The starting design was an antibody Fv set against a largely helical face of an SgcJ/EcaC family oxidoreductase from Actinomadura. All structures and changes in binding described here came from computation, and none was checked by experiment.

Target: MTDNETAVRDLFDQLCTAWADGDAEAFAALYADDATSISPMAFASGRDAVRDRMAGAFAGPFKGTRLHDEFHSVRFPSPTTALVTVRSVALRPGEEPASASGWLHATWVLGTDGDGWKVHAFHGCPEA

Starting design: VH: EVQLVESGGGLVQPKGSLKLSCAASGFFFDSAIMNWVRQAPGKGLEWVARIKPEAQDYVTYYADSVKDRFTISRDDSQSMLYLQMNNLKTEDTAMYYCVRGSYFYWGQGTSVTVSS VL: DIQMTQSPASLSASVGETVTITCRASGNIKRRVAWFQQKQGKSPQLLVYNANLLADGVPSRFSGSGSGTQYSLKINSLQPEDFGSYYCQHNYNGQLTFGGGTKLEIK

Co-folded model of the target and the binder:
């Protein structure tokens, strides 16, 4: 696994950790200041909007959940850009992936300016 | 602009009590995780306590050094964070900082001196 | 609880030099590490978070690195305003634990 692939997977591990903690500020801190997040229910423009959206989600549908990601691909169109496709679901306490509902297919656009990788865009689509 | 303004520090005798306040503005306080961090004169930083928003049932965490003596609380309607300090000891002498999240925004601090 | 051991406790350097400050955690903290600068009489200011992400407005001469239990802050080409105290901190698993600090003084 390349150094860039390791750094990208570490970013996802940090996203999952912040999610499990219900820590919207830590979650959003992994996003670029001008990042966008698009899902079926909402559009968030900017890191502050991501933080506020996740705070609401952790108070509601994602309360007590842990994020489970299944990677489809990790690609590097340039040395500073990663495209990551995943299948993801928020698992309730004691829930297993095989019985979970609410899966998303998602594309994540990640970037680096040499000091670390951040999320620049998220786009999620419900699994039919 | 995010602002965090601490108050309520002062001189207090050992075994006394004091309540610190932090007035928050410039962000959605009621969705933020809030902390107190202290610094004794000439010493390093020490985390004191943390409180999660109502959405996480106001769950609190404390450093072992202050557990059962200090109580962190919040009033979301007034955007205020509090630290009730009971049974104070000389080693509690410090500058107390209000901190939003795990590390991003710090207030200017309020000074507490525990001395006879 | 996971402790942070920061070294060195003090460091003397000249303007223009490059310095490195290190922190060792007593267990894996999964890059949940921040670095702070504190100038005398002021509150701490965030420099680096999540091990290697620069906070907004921090000059690129600062950089963080590390994984697992070993983390570092590097300051290239020291400027006069860089002298002061530096702290590492982990926020892993609901804890907030600071290293003992490093006082960076002008030689």

Numbering runs sequentially along each chain, and antibody residues are marked VH or VL. The heavy chain lay across the target's Asp23, Glu25 and the helix bearing Ala55, with salt bridges from VH Arg100 to Glu25 and VH Asp57 to Lys63. The light chain paired VL Arg32 with the target's Asp21 and VL Asp56 with Arg47, while VL Tyr49 and VL Leu53 covered Ala29, Gly116 and Lys118. This design was the first baseline.

## Variant 1

With VH Gln56Glu/VL Asn50Asp, predicted binding was far weaker, and the baseline was kept. In CDR-H2, VH Gln56 had grazed the target's Gly22 and Phe58; in CDR-L2, VL Asn50 had rested against Gln14. The variant could not be placed reliably. Both substitutions turned an amide into an acid near a target surface rich in aspartate, so repulsion was a plausible cause.

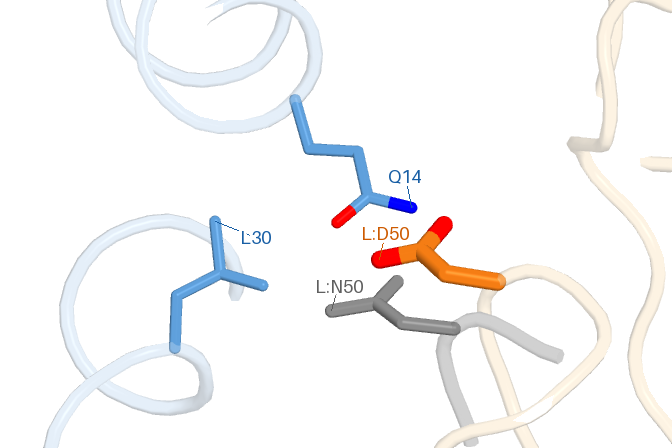
VL Asn50Asp is shown beside target Gln14 and Leu30, with the old side chain gray, the new one orange and target residues blue. Here and below, any dashes link polar atoms that lie close in one sampled model; only those that persist from model to model count as bonds in the text.

## Variant 2

VH Ala32Tyr/VL Arg31Ser was predicted to boost binding greatly and became the baseline. In CDR-H1, VH Ala32 had made no lasting contact, whereas tyrosine lay against the target's Glu25 and Arg51 and hydrogen-bonded to the latter. Its ring and hydroxyl seemed well suited to long side chains with charged tips. VH Ser31 also gained a hydrogen bond to Arg51, and VH Arg100 no longer sat close to that like charge, although VH Phe28 lost touch with the target's Asp52. Position 31 of VL, in CDR-L1, stayed peripheral. The contacts pointed to the tyrosine, but it was not tested alone.

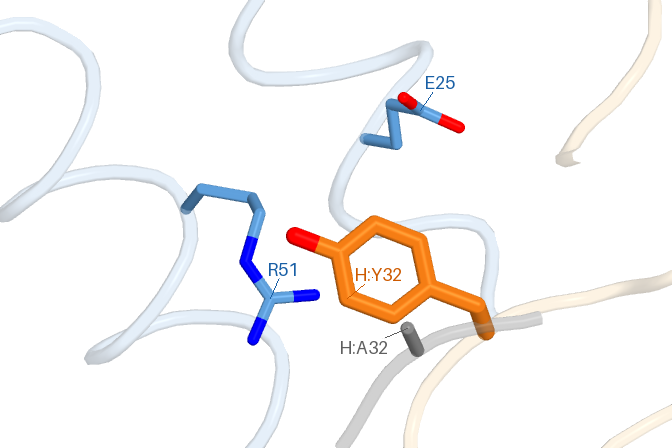
VH Ala32Tyr is shown with target Glu25 and Arg51.

## Variant 3

VH Ser31Leu/Tyr32Ser was predicted to diminish binding sharply and was dropped. Both original residues had hydrogen-bonded to the target's Arg51, and no dependable pose emerged without them. Leucine lacks a hydroxyl, and serine was probably too short to stand in for tyrosine.

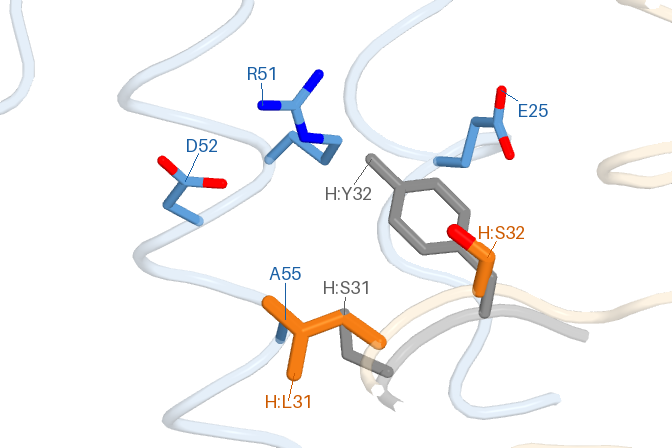
VH Ser31Leu/Tyr32Ser is shown with target Glu25, Arg51, Asp52 and Ala55.

## Variant 4

Predicted binding was weaker for VH Ile33Leu/VL Asn91Lys, leaving the baseline unchanged. The leucine, in CDR-H1, kept isoleucine's contact with the target's Asp23. The lysine, replacing an unengaged CDR-L3 residue, formed salt bridges to Asp21 and Asp23. However, hydrogen bonds were lost from VH Ser31 to the target's Arg51 and from VH Lys52 to its Asp21 backbone, and VH Tyr32 no longer lay along Arg51. The new charge pairs apparently did not repay these losses.

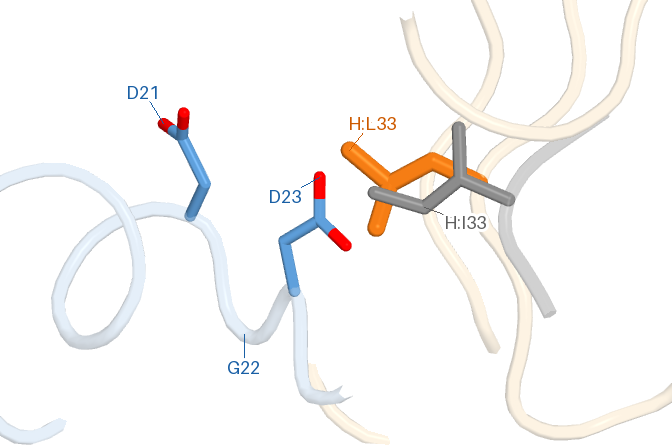
VH Ile33Leu is shown with target Asp21, Gly22 and Asp23.

## Variant 5

VH Ile33Leu/VL Leu53Asn gave much weaker predicted binding and was set aside. VH Ile33 had touched the target's Asp23, and VL Leu53, in CDR-L2, had covered Gly116 and Lys118. The variant's placement was uncertain. Since VH Leu33 had allowed a pose in variant 4, suspicion fell on the polar asparagine, a poorer match for a glycine and a lysine's hydrocarbon stem.

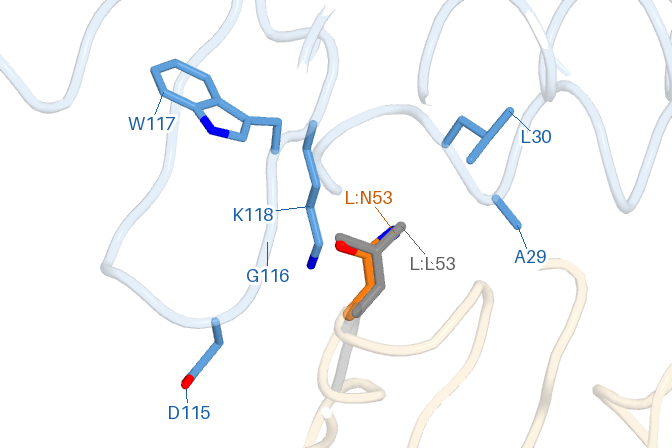
VL Leu53Asn is shown with target Ala29, Leu30 and Asp115 through Lys118.

## Variant 6

A large drop in predicted binding ruled out VH Ile33Gly/VL Ser31Arg. Glycine gave up the contact with the target's Asp23, while the restored arginine leaned on Asp10, which serine had only skimmed. Hydrogen bonds from VH Ser31 to the target's Arg51 and from VH Lys52 to its Asp21 backbone disappeared. Both replacements for VH Ile33 had now coincided with these losses, suggesting that its shape helped seat its neighbors.

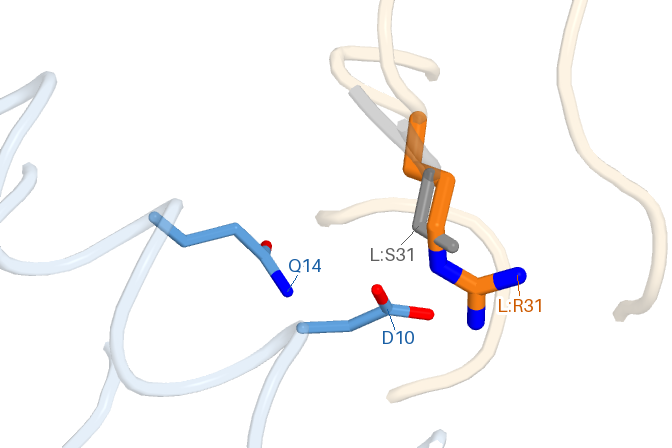
VL Ser31Arg is shown with target Asp10 and Gln14.

## Variant 7

For VH Glu54Arg/VL Ser31Tyr, predicted binding was far weaker, and the baseline stood. VH Glu54, in CDR-H2, had no persistent target contact, and VL Ser31 only brushed Asp10 and Gln14. Such sparse contacts did not explain why no reliable complex was obtained.

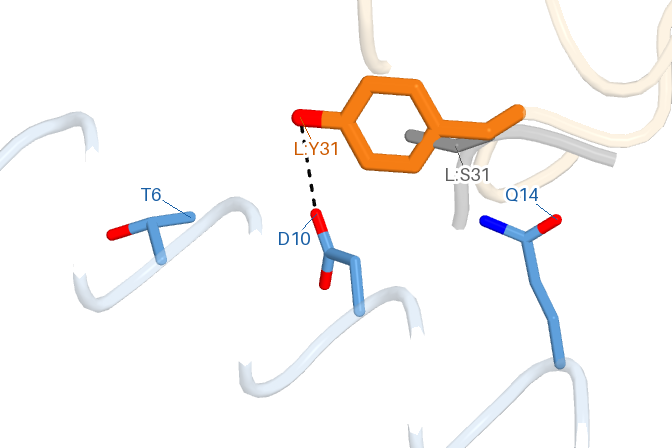
VL Ser31Tyr is shown with target Thr6, Asp10 and Gln14.

## Variant 8

VH Arg100Trp/Tyr105Trp, in CDR-H3, was predicted to diminish binding greatly and was not retained. VH Arg100 had formed a salt bridge with the target's Glu25, while VH Tyr105 had no steady partner. The variant had no well-defined pose, perhaps because an uncharged, bulky ring could not replace that charge pair.

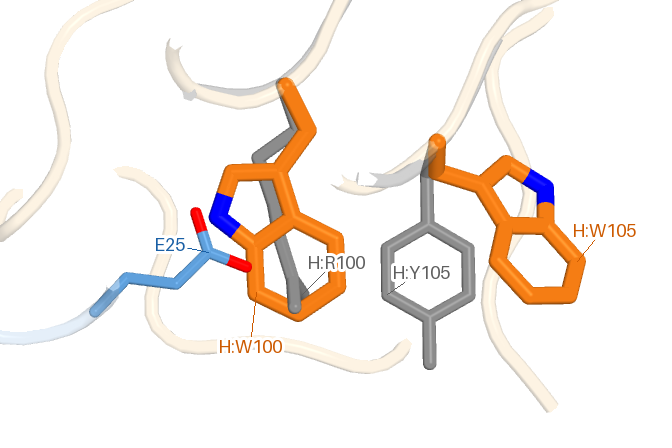
VH Arg100Trp/Tyr105Trp is laid onto the earlier design's pose, with target Glu25.

## Variant 9

Predicted binding was much weaker with VH Ser102Lys/VL Ser31Asn, so neither substitution was kept. The serines had lightly touched the target, the VH one at Asp23 and the VL one at Asp10 and Gln14. Lysine might seem a natural partner for Asp23, yet no trustworthy pose resulted. Crowding at CDR-H3 was possible, but the contacts left the cause open.

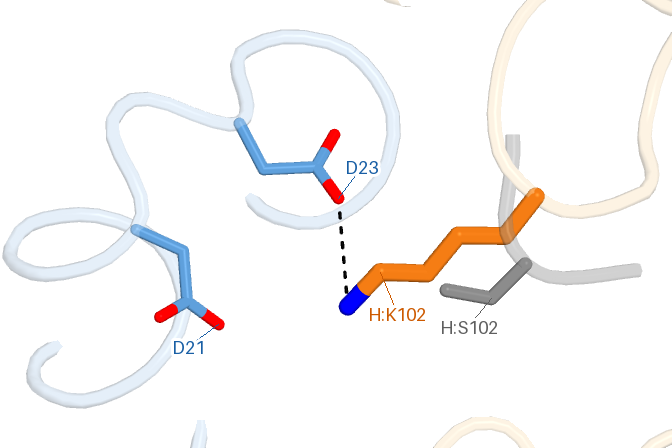
VH Ser102Lys is shown with target Asp21 and Asp23.

## Variant 10

VH Lys52His/Arg100Tyr was predicted to diminish binding severely and was discarded. VH Lys52, in CDR-H2, had held the target's Asp21 through a salt bridge and a backbone hydrogen bond, and VH Arg100 had paired with Glu25. Histidine is mostly neutral and tyrosine uncharged, so the loss of complementary charge may explain why the variant found no convincing position.

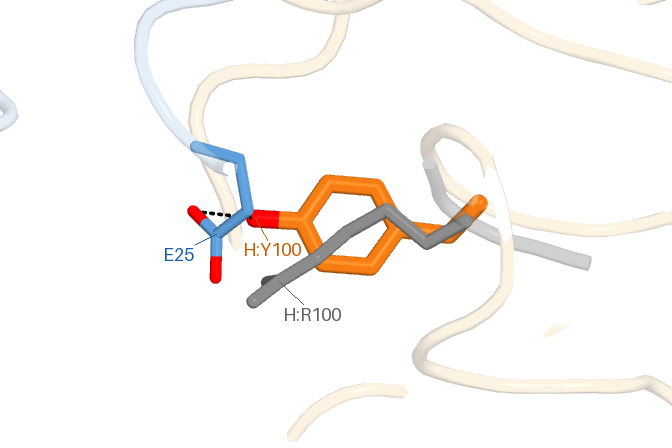
VH Arg100Tyr is shown with target Glu25.

## Variant 11

With VH Tyr32Trp/VL Leu53Phe, predicted binding was again far weaker, and the baseline remained. The bound arrangement could not be modelled with confidence. Tryptophan lacked the hydroxyl that tyrosine offered the target's Arg51, and phenylalanine may have been too broad for leucine's place over Gly116 and Lys118.

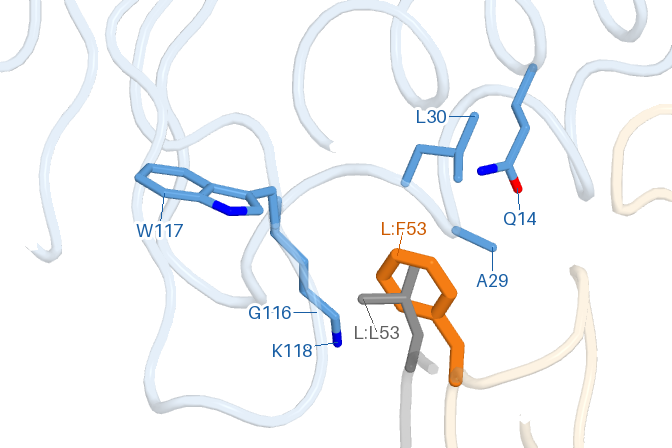
VL Leu53Phe is shown with target Gln14, Ala29, Leu30, Gly116, Trp117 and Lys118.

## Variant 12

VH Tyr32Ile/VL Ser31Gly gave weaker predicted binding and was not carried forward. Isoleucine only grazed the target's Glu25 and lost Arg51, while glycine retained a faint contact with Gln14. VH Ser31 also lost its hydrogen bond to Arg51, and VH Arg100 again sat near that like charge. This reversal of the gains in variant 2 suggested that tyrosine organized the patch.

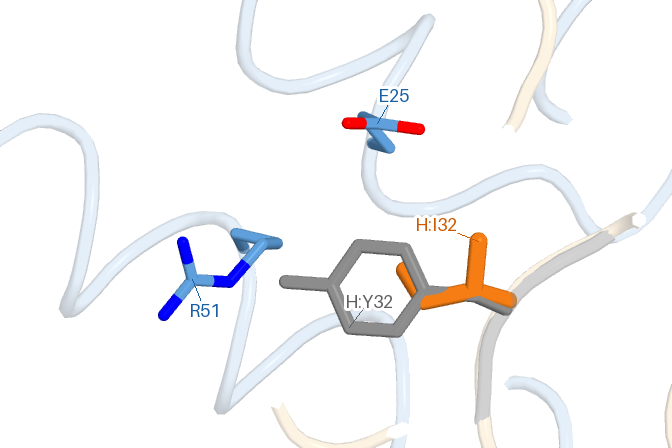
VH Tyr32Ile is shown with target Glu25 and Arg51.

## Variant 13

Predicted binding was stronger with VL Asn52Ala/Gly94Asn, which became the baseline. In CDR-L2, alanine surrendered a hydrogen bond to the target's Asp115 backbone and kept only light contact with that loop. In CDR-L3, asparagine hydrogen-bonded to the target's Asp21, where glycine had made no steady contact. An amide donor facing a carboxylate may have been the better bond, though the substitutions were not separated.

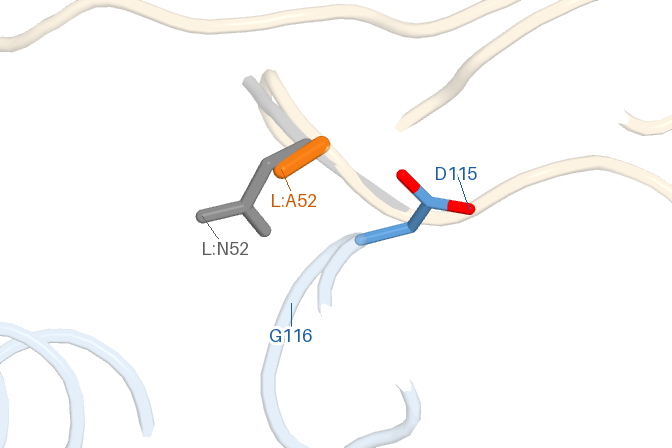
VL Asn52Ala is shown with target Asp115 and Gly116.

## Variant 14

VH Phe28Asp/Tyr103Phe was predicted to boost binding and was adopted. In CDR-H1, aspartate replaced a disengaged ring and just reached the target's Arg51, perhaps offering mild attraction. Neither ring at VH position 103 held a target contact. Elsewhere, VH Ser102 gained a backbone hydrogen bond to the target's Glu25, and VL Arg32 bonded to its Asp13 backbone, while VH Phe104 left Glu25 and VL Asn50 left Leu30. Any benefit may therefore have been largely indirect.

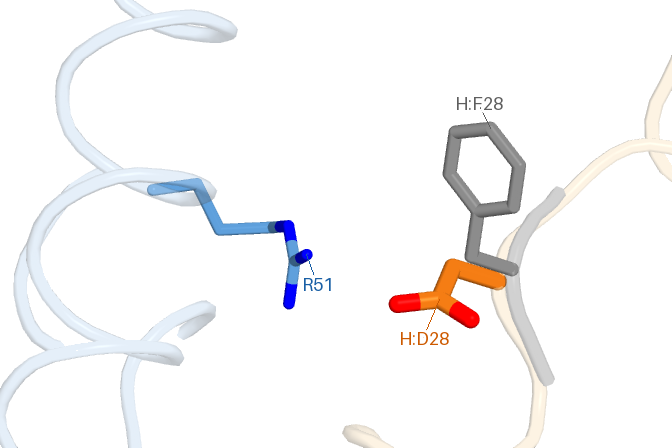
VH Phe28Asp is shown with target Arg51.

The best design combined VH Phe28Asp/Ala32Tyr/Tyr103Phe with VL Arg31Ser/Asn52Ala/Gly94Asn. Its interface was modelled confidently, and its predicted binding was far stronger than at the start.

Final design: VH: EVQLVESGGGLVQPKGSLKLSCAASGFDFDSYIMNWVRQAPGKGLEWVARIKPEAQDYVTYYADSVKDRFTISRDDSQSMLYLQMNNLKTEDTAMYYCVRGSFFYWGQGTSVTVSS VL: DIQMTQSPASLSASVGETVTITCRASGNIKSRVAWFQQKQGKSPQLLVYNAALLADGVPSRFSGSGSGTQYSLKINSLQPEDFGSYYCQHNYNNQLTFGGGTKLEIK

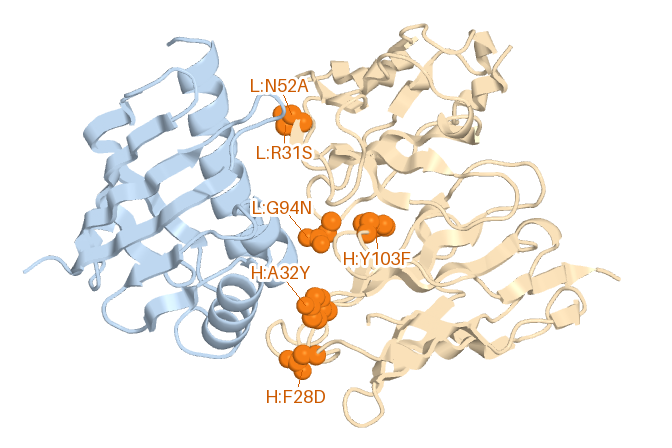
The final complex is shown with the target pale blue, the binder pale orange and side chains that differ from the start as orange spheres.

The predictions favored tyrosine at VH 32 spanning the target's Glu25 and Arg51, flanked by VH Ser31 as a hydrogen-bond partner for Arg51 and the branched VH Ile33 against Asp23. Positive side chains met the target's acids: VH Lys52 at Asp21, VH Arg100 at Glu25 and VL Arg32 at Asp13. Acids at VH 57 and VL 56 answered its Lys63 and Arg47. Neutral amides at VL 50 and VL 94 suited the target's Gln14 and Asp21, while VL Tyr49 and VH Phe104 covered Ala29, and the aliphatic VL Leu53 covered Gly116 and Lys118. Small serines were retained at VL 31 and VH 102.

Although substitutions were always tested in pairs, the predictions argued against trading the basic anchors for rings, replacing VH Tyr32, VH Ile33 or VL Leu53, turning interface amides into acids, or adding salt bridges at the expense of the existing hydrogen bonds around the target's Asp21 and Arg51.